# Side-chain swaps in an antibody Fv against a Massilia DUF2750 protein

The target is a DUF2750 domain-containing protein from Massilia: MAIDTRQVQAVVMLPGPQRYEYFIKRVAETRTVWSLYRNGWALAKKEDGTMVFPLWPDSDFAKICADYEWTGYAPQAFSLDELVGELLPQLEQDGIVTGVFYTPGARDVMPSAALLLRDLDDELKSQRNP

The starting Fv, with heavy (HC) and light (LC) chains each numbered sequentially: VH: QVQLVQSGAEVKKPGASVKVSCKASGYTLTFSTINWVRQAPRQGLEWMGMINFRFGDTRYAQKFKDRVTMTRDTSTSTVYMELSSLRSEDTAVYYCARGLFASSDKLGFRYWGQGTLVTVSS VL: DIVMTQTPLSLSVTPGQPASISCRSSESLLDSQGFTLLYWYLHKPGQPPQLLIYLADNRASGVPDRFSGSGSGTDFTLKISRVEAEDVGVYYCMQTYDDPPTFGGGTKVEIK

Predicted structure:
């Protein structure tokens, strides 16, 4: 489900809090989340050394970052159920935070795995019980 | 707790093949790669290859690429390493290993199977 | 292939004294994200290898704080601040910067 090129450019320019909200709603809607893969999933590092697992709401956004700073990585999808039920709990256990919707200009949204899990769960509940 | 349980020791003749299994218990391999590392007597550790459990793609060390095949069974959380055309120098303990969940290439091999001794003798 | 060279080949240590093991790679192990793709393992007889240090200087969960890793580029060191009887075995460095992953030749640590 690729989005329009004009939409990609507009969404990439959003401030961090709005990119976070976009991510939550888009992932809850599509039930699909993206990261980058090349012989292993991409990782980034905060200034304090904390490891970051990057996540994107669509392949086009992940591809922009791959071309910019993860040369040779390709966007790869997994289900929201895998994210919530398996990946986020494992990241929390190991002290790895999430990097939500990185752009070439911004790596400013880095919630804990537990916080992201809660926000996704809350969004899913609001959609099923409006 | 994550455990990797390997199949038992094997004795083979030169020219035969061996298939070693590695089964995960108490955990899913969904985001994992499984690596195979061997150690011949009085030798160091040697990486043989890996299989991505999710995608099924493999990478093999050049030394083994014509003789090794790695496969997986998603329904049983099991991977297999098959080494063909065995030689006496293939006598070794064979280990399966995985990293922490997302990438064994960046977080190292945290979990190891108990090892499988393969003896190749005439 | 990246060659990993360890020194010394063996080390005999009085209990309670420090130990230091060197590992040198034929190429820099620093990747584009600032990770140094260097790992240390301890292999005790009759047991599988145990990850001690990942990404050059991060102690794996459950590993005592007497173990520390350091270094950058091509030169790396594992230090044991006070060697104990349970630390006996063969220590290996490993790189994952380039295919194939490769190990050092190992350093055997013994108690005097």
């Amino acid at each position: 489900m690729a989005i329009d090129t004009r939409q990609v450019q507009a969404v990439v320019m959003l401030p961090g809090p709005q990119r976070y909200e976009y991510f939550i709603k888009r992932v809850a809607e599509t039930r699909t989340v993206w990261s980058l893969y090349r012989n292993g999933w991409a990782l980034a590092k905060k200034e304090d050394g904390t490891m970051v697992f990057p996540l994107w709401p669509d392949s086009d956004f992940a591809k922009i970052c791959a071309d910019y700073e993860w040369t040779g990585y390709a966007p790869q999808a997994f289900s929201l159920d895998e994210l919530v039920g398996e990946l986020l709990p494992q990241l929390e256990q190991d002290g790895i935070v999430t990097g939500v919707f990185y752009t070439p200009g911004a790596r400013d949204v880095m919630p804990s795995a537990a916080l992201l899990l809660r926000d996704l769960d809350d969004e899913l509940k609001s959609q099923r019980n409006p | 707790q994550v455990q990797l349980v390997q199949s038992g020791a094997e004795v083979k003749k030169p020219g035969a093949s061996v298939k070693v299994s590695c089964k995960a218990s108490g955990y899913t391999l969904t985001f994992s790669t499984i690596n195979w590392v061997r150690q011949a007597p009085r030798q160091g550790l040697e990486w043989m290859g890996m299989i991505n459990f999710r995608f099924g793609d493999t990478r093999y060390a050049q030394k083994f690429k014509d003789r090794v095949t790695m496969t997986r069974d998603t329904s049983t959380s099991t991977v297999y390493m098959e080494l063909s055309s065995l030689r006496s120098e293939d006598t070794a303990v064979y280990y399966c290993a995985r990293g922490l969940f997302a990438s064994s290439d960046k977080l190292g091999f945290r979990y190891w199977g108990q090892g499988t001794l393969v003896t190749v003798s005439s | 292939d990246i060659v990993m060279t360890q020194t010394p080949l063996s080390l005999s240590v009085t209990p309670g004294q420090p130990a230091s093991i060197s590992c040198r790679s034929s190429e820099s192990l620093l990747d584009s994200q600032g990770f140094t793709l260097l790992y240390w393992y301890l292999h005790k007889p009759g047991q599988p290898p145990q990850l001690l240090i990942y990404l050059a200087d991060n102690r794996a969960s459950g590993v005592p704080d007497r173990f520390s890793g350091s270094g950058s580029g091509t030169d790396f060191t594992l230090k044991i601040s006070r060697v104990e009887a349970e630390d006996v075995g063969v220590y290996y460095c490993m790189q994952t910067y380039d295919d194939p992953p490769t190990f050092g030749g190992g350093t055997k640590v013994e108690i005097k």

Every structure and effect on binding described here comes from computation rather than experiment.

## 1. HC F101Y + LC Q33N

Taken on its own, this pair appears binding-neutral in the prediction, so the starting design remains the reference. In CDR-H3, Tyr101 keeps the phenylalanine's contacts with target Leu87 and Gln90 but loses Leu91 and Ile96. In CDR-L1, the shorter Asn33 gives up hydrogen bonds to target Arg107 and the Glu69 backbone.

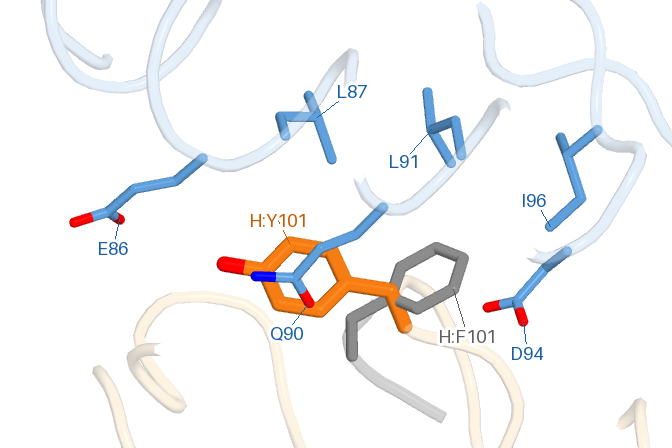
HC F101Y, old side chain gray and new orange, with target Leu87, Gln90, Leu91 and Ile96 in blue. In every panel, a dashed line is a polar contact in that particular model; only those that persist from model to model count as bonds in the text.

## 2. HC L100H + LC Q33V

In this candidate, predicted recognition of the target about equals that of the reference. HC Leu100 rests against target Asp94, whereas histidine hydrogen-bonds to it. LC Val33 lacks glutamine's hydrogen bonds and only grazes target Leu43 and Trp70. Polar gains and losses may cancel, and neither swap is kept.

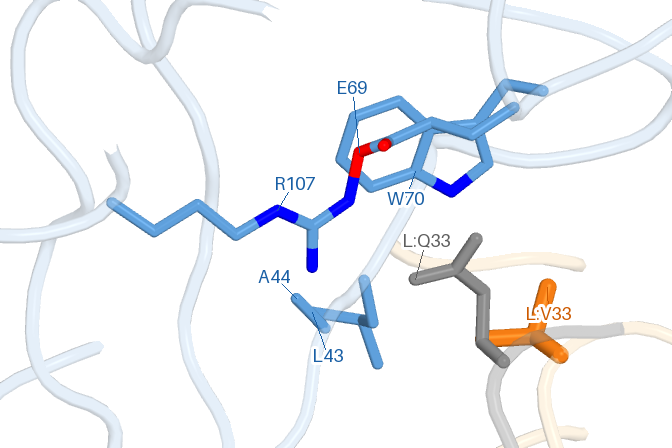
LC Q33V with target Leu43, Glu69, Trp70 and Arg107.

## 3. HC F101A + LC N58D

This candidate's modelled affinity rises above that of the reference, which it replaces. HC Ala101 trades the ring's hydrophobic contacts for a backbone hydrogen bond to target Asp94, which also engages HC Arg98 and Tyr111. In CDR-L2, Asp58 forms a salt bridge with target Lys45, where asparagine had no lasting partner. Removing bulk may let CDR-H3 settle differently, but either swap could supply the gain.

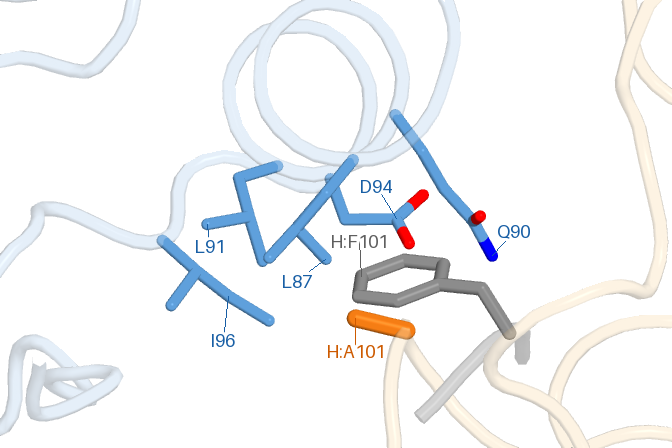
HC F101A with target Leu87, Gln90, Leu91, Asp94 and Ile96.

## 4. HC F55L + LC Y54M

By the model's reckoning, this candidate is a weaker binder than the reference and is dropped. In CDR-H2, Phe55 spans target Tyr37 and Gln76, while leucine reaches only Tyr37. In the LC framework, Met54 loses tyrosine's faint contact with target Gly49 and Met51. The loss of either flat aromatic surface could be responsible.

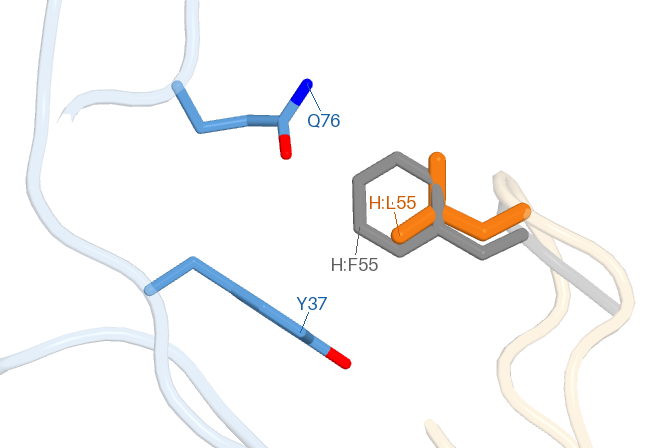
HC F55L with target Tyr37 and Gln76.

## 5. HC R110K + LC Q33Y

If the binder undergoes these swaps, its complex is expected to form about as readily, so the reference stands. Neither arginine nor lysine at HC 110 holds the target steadily. LC Gln33 makes only glancing contacts in the reference, whereas tyrosine lies against target Trp70 and Tyr73 and hydrogen-bonds to Arg38 and the Thr71 backbone. Separation of HC Ala102 from target Trp41 may offset these additions.

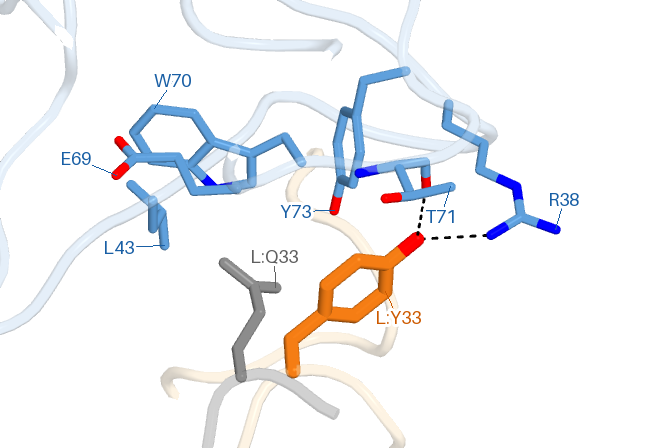
LC Q33Y with target Arg38, Trp70, Thr71 and Tyr73.

## 6. HC S32Q + HC A102G

Taken together, these swaps are predicted to favor binding, and both enter the reference. In CDR-H1, Gln32 preserves serine's hydrogen bond to target Gln90. HC Gly102 lacks the methyl group that met target Trp41 and Phe53, and the salt bridge from HC Arg98 to target Asp94 disappears. The contacts do not explain the gain, though glycine may allow a more comfortable loop conformation.

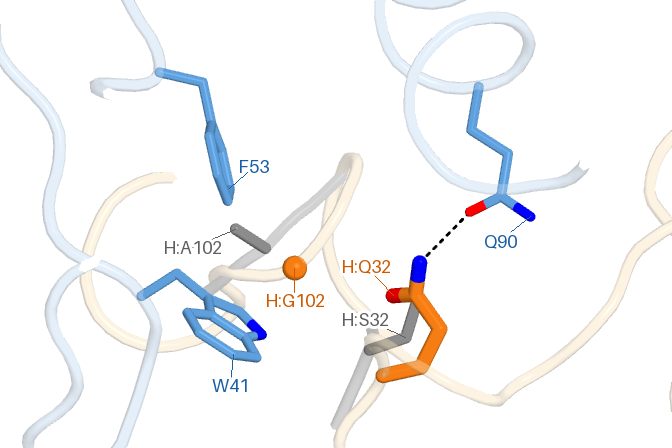
HC S32Q + HC A102G with target Trp41, Phe53 and Gln90.

## 7. HC D105N + LC Q33N

In this candidate, computed recognition is poorer than in the reference, and the pair is discarded. HC Asp105 skims target Asn39, while asparagine finds no stable contact. Shortening LC Gln33 removes light contacts with target Leu43, Trp70 and Tyr73, leaving only a brush with Glu69. Such marginal changes offer little explanation.

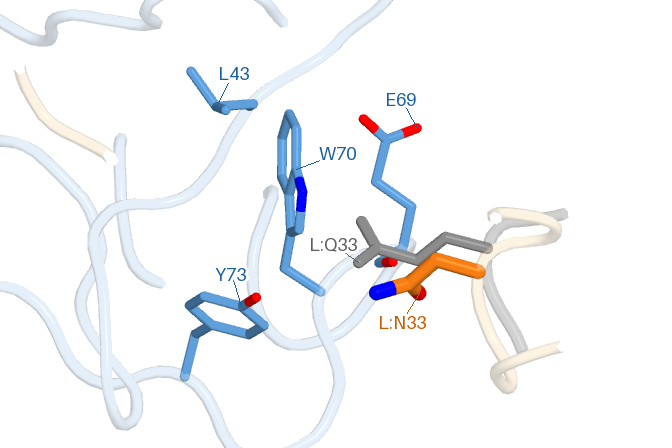
LC Q33N with target Leu43, Glu69, Trp70 and Tyr73.

## 8. HC Q32T + HC S103V

The candidate's predicted affinity sinks below that of the reference, which is retained. HC Ser103 sits against target Leu43; valine instead meets Trp41 and Phe53 and makes a main-chain hydrogen bond with Trp41. HC Thr32 loses the bond to target Gln90 that both serine and glutamine make. The cost could lie in that loss or in the altered seating of CDR-H3.

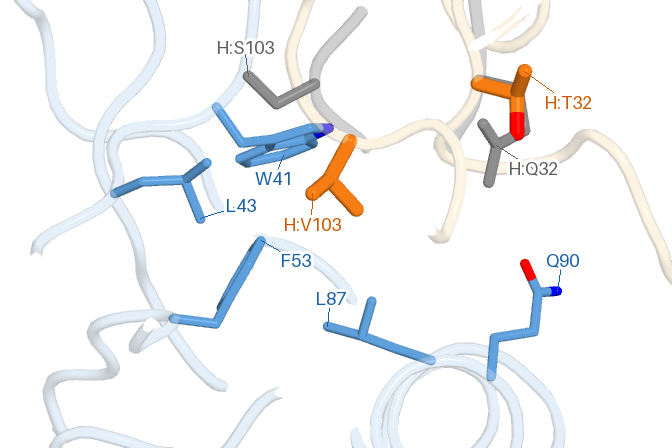
HC Q32T + HC S103V with target Trp41, Leu43, Phe53 and Gln90.

## 9. HC G102K + LC L55F

The model rates this candidate a far weaker binder than the reference, and it is set aside. In CDR-L2, Phe55 contacts target Met51 as leucine does. HC Lys102 reaches target Trp41 and Gln90, but backbone hydrogen bonds vanish between HC Thr28 and target Gln90 and between HC Ala101 and target Asp94. A long, charged chain in place of glycine plausibly displaces its neighbors.

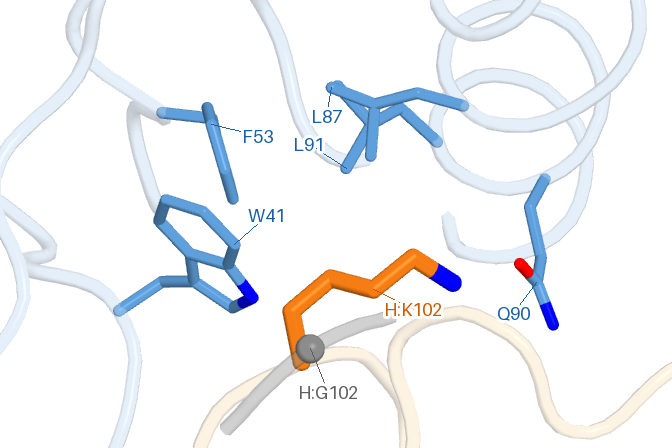
HC G102K with target Trp41, Phe53, Leu87 and Gln90.

## 10. HC L107F + LC L55H

With these swaps, the complex is expected to form less readily than with the reference, so neither is kept. Both original leucines lean on target Met51. HC Phe107 retains only its contact with target Leu43, and the more polar LC His55 scarcely reaches the methionine. Poorer hydrophobic cover there is a likely cause, although HC Leu100 gains contact with it.

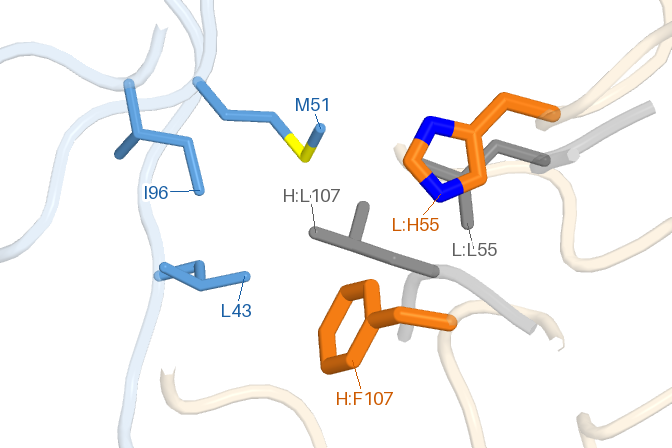
HC L107F + LC L55H with target Leu43, Met51 and Ile96.

## 11. HC R54Y + LC F35N

Taken as a pair, these swaps appear to disfavor binding in the model, leaving the reference unchanged. HC Arg54 forms a salt bridge with target Glu82 and a hydrogen bond to the Ala77 backbone. Tyrosine replaces both with packing against Trp41, Phe78 and Glu82. LC Asn35 largely surrenders phenylalanine's contacts with target Lys45 and Met51. The new packing apparently cannot repay the lost charge pairing and nonpolar surface.

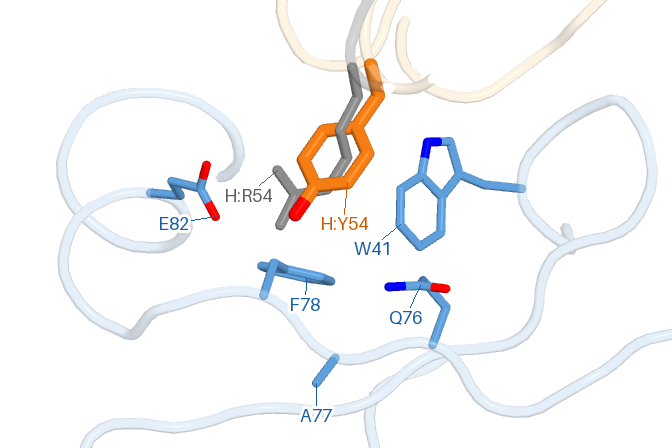
HC R54Y with target Trp41, Ala77, Phe78 and Glu82.

## 12. HC S103L + HC Y111M

In this candidate, modelled recognition falls short of the reference, and neither swap survives. HC Leu103, like valine, exchanges target Leu43 for Trp41 and Phe53. HC Met111 loses tyrosine's hydrogen bond to target Asp94, although HC Arg98 regains its salt bridge there. Both hydrophobic swaps at HC 103 accompany a lost hydrogen bond elsewhere, so their own effect is unresolved.

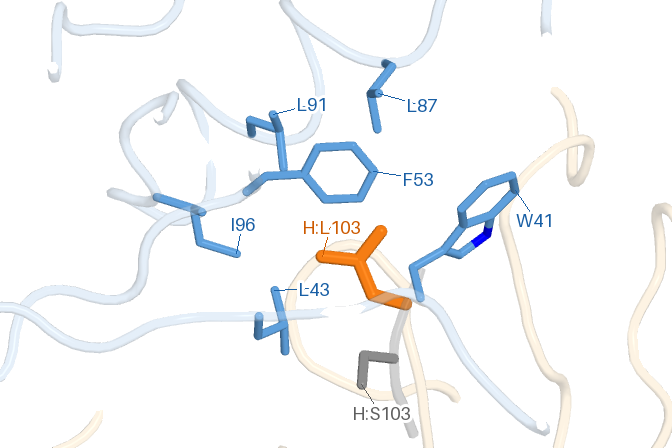
HC S103L with target Trp41, Leu43 and Phe53.

## 13. HC D105N + LC S32D

This candidate's computed affinity climbs above that of the reference, and both swaps are carried forward. LC Ser32 has no regular partner, but aspartate forms a salt bridge with target Arg38. HC Arg98 pairs with target Asp94, and hydrogen bonds join HC Lys106 to target Tyr73 and LC Gln33 to target Trp70. HC Asn105 again stays unengaged, as in candidate 7, which points toward LC Asp32 without isolating it.

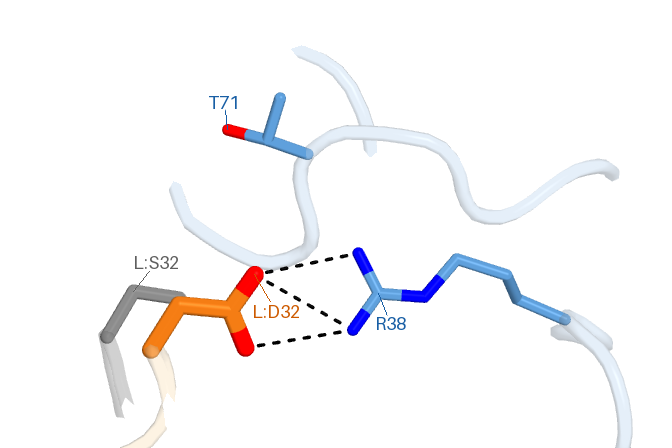
LC S32D with target Arg38 and Thr71.

## 14. HC A101E + HC S104Y

By the model's estimate, this candidate binds far more weakly than the reference and is rejected. HC Ala101 nestles against target Gln90 and Leu91, its backbone bonded to Asp94. Glutamate lies instead by target Gly40 and Leu43, and HC Leu100 leaves target Asp94 and Ile96. HC Tyr104 meets target Asn39, where serine brushed Gly40 and Trp41. Repulsion from Asp94, added bulk or both may dislodge the loop.

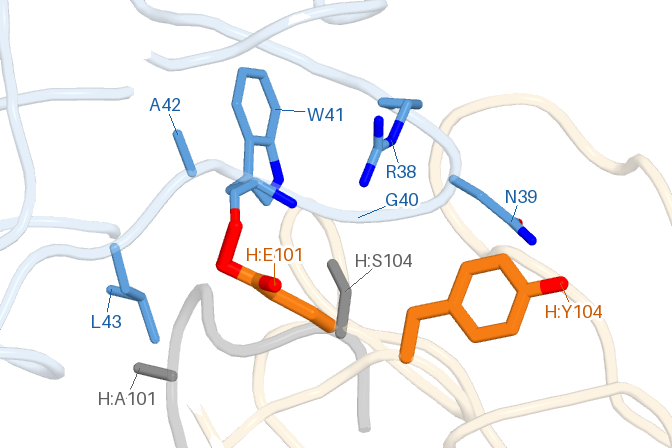
HC A101E + HC S104Y, the old binder overlaid on the new pose, with target Asn39, Gly40, Trp41 and Leu43.

## 15. HC T28D + HC K106R

After these swaps, the complex is predicted to form about as readily, and the reference stays. HC Asp28 keeps its backbone bond to target Gln90 but replaces threonine's hydrogen bond to Glu86 with a close approach of like charges. HC Arg106 holds target Tyr73 but leaves Leu43. New contacts, HC Val2 with target Gln93 and HC Phe31 with target Glu86, may compensate.

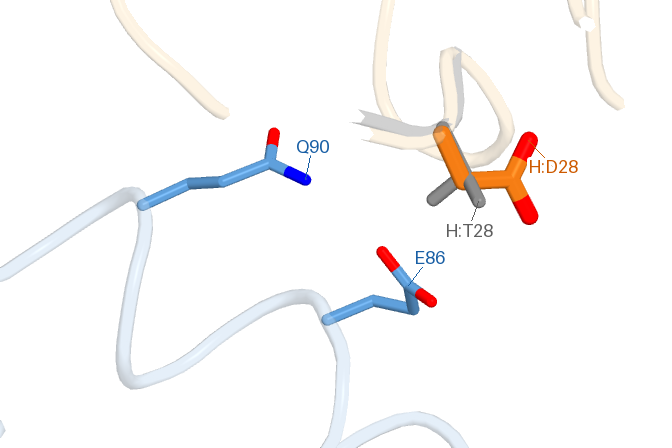
HC T28D with target Glu86 and Gln90.

## What the target wants from a binder

Candidate 13 is the best design overall, with predicted binding far better than the start and a confidently modelled interface. It carries HC S32Q + F101A + A102G + D105N and LC S32D + N58D.

Its sequence: VH: QVQLVQSGAEVKKPGASVKVSCKASGYTLTFQTINWVRQAPRQGLEWMGMINFRFGDTRYAQKFKDRVTMTRDTSTSTVYMELSSLRSEDTAVYYCARGLAGSSNKLGFRYWGQGTLVTVSS VL: DIVMTQTPLSLSVTPGQPASISCRSSESLLDDQGFTLLYWYLHKPGQPPQLLIYLADDRASGVPDRFSGSGSGTDFTLKISRVEAEDVGVYYCMQTYDDPPTFGGGTKVEIK

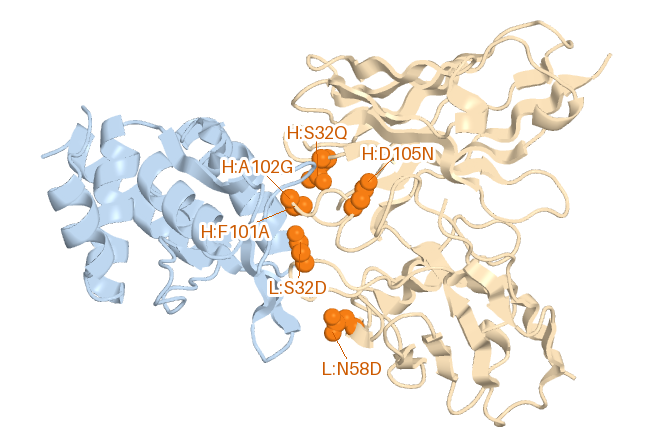
The final complex, target pale blue and binder pale orange, with side chains changed from the start as orange spheres.

The predictions favor complementary charges: aspartates at LC 32 and 58 facing target Arg38 and Lys45, and arginines at HC 54 and 98 facing target Glu82 and Asp94. They also favor small residues at HC 101 and 102, and hydrogen-bonding side chains along the target's helical face: HC Thr28 and Thr30 for Glu86, HC Gln32 for Gln90, and HC Tyr111 for Asp94.

The favored nonpolar contacts place HC Phe31 against target Trp41, Phe78 and Leu87, HC Phe55 across target Tyr37 and Gln76, and HC Leu107 and LC Phe35 around target Met51. Extra contacts at LC 33 or HC 103 bring no evident benefit.

Because the swaps come in pairs, each single-position preference is an inference. The predictions argue most strongly against long, charged side chains at HC 101 and 102, and also against giving up established hydrogen bonds or the cover around target Met51.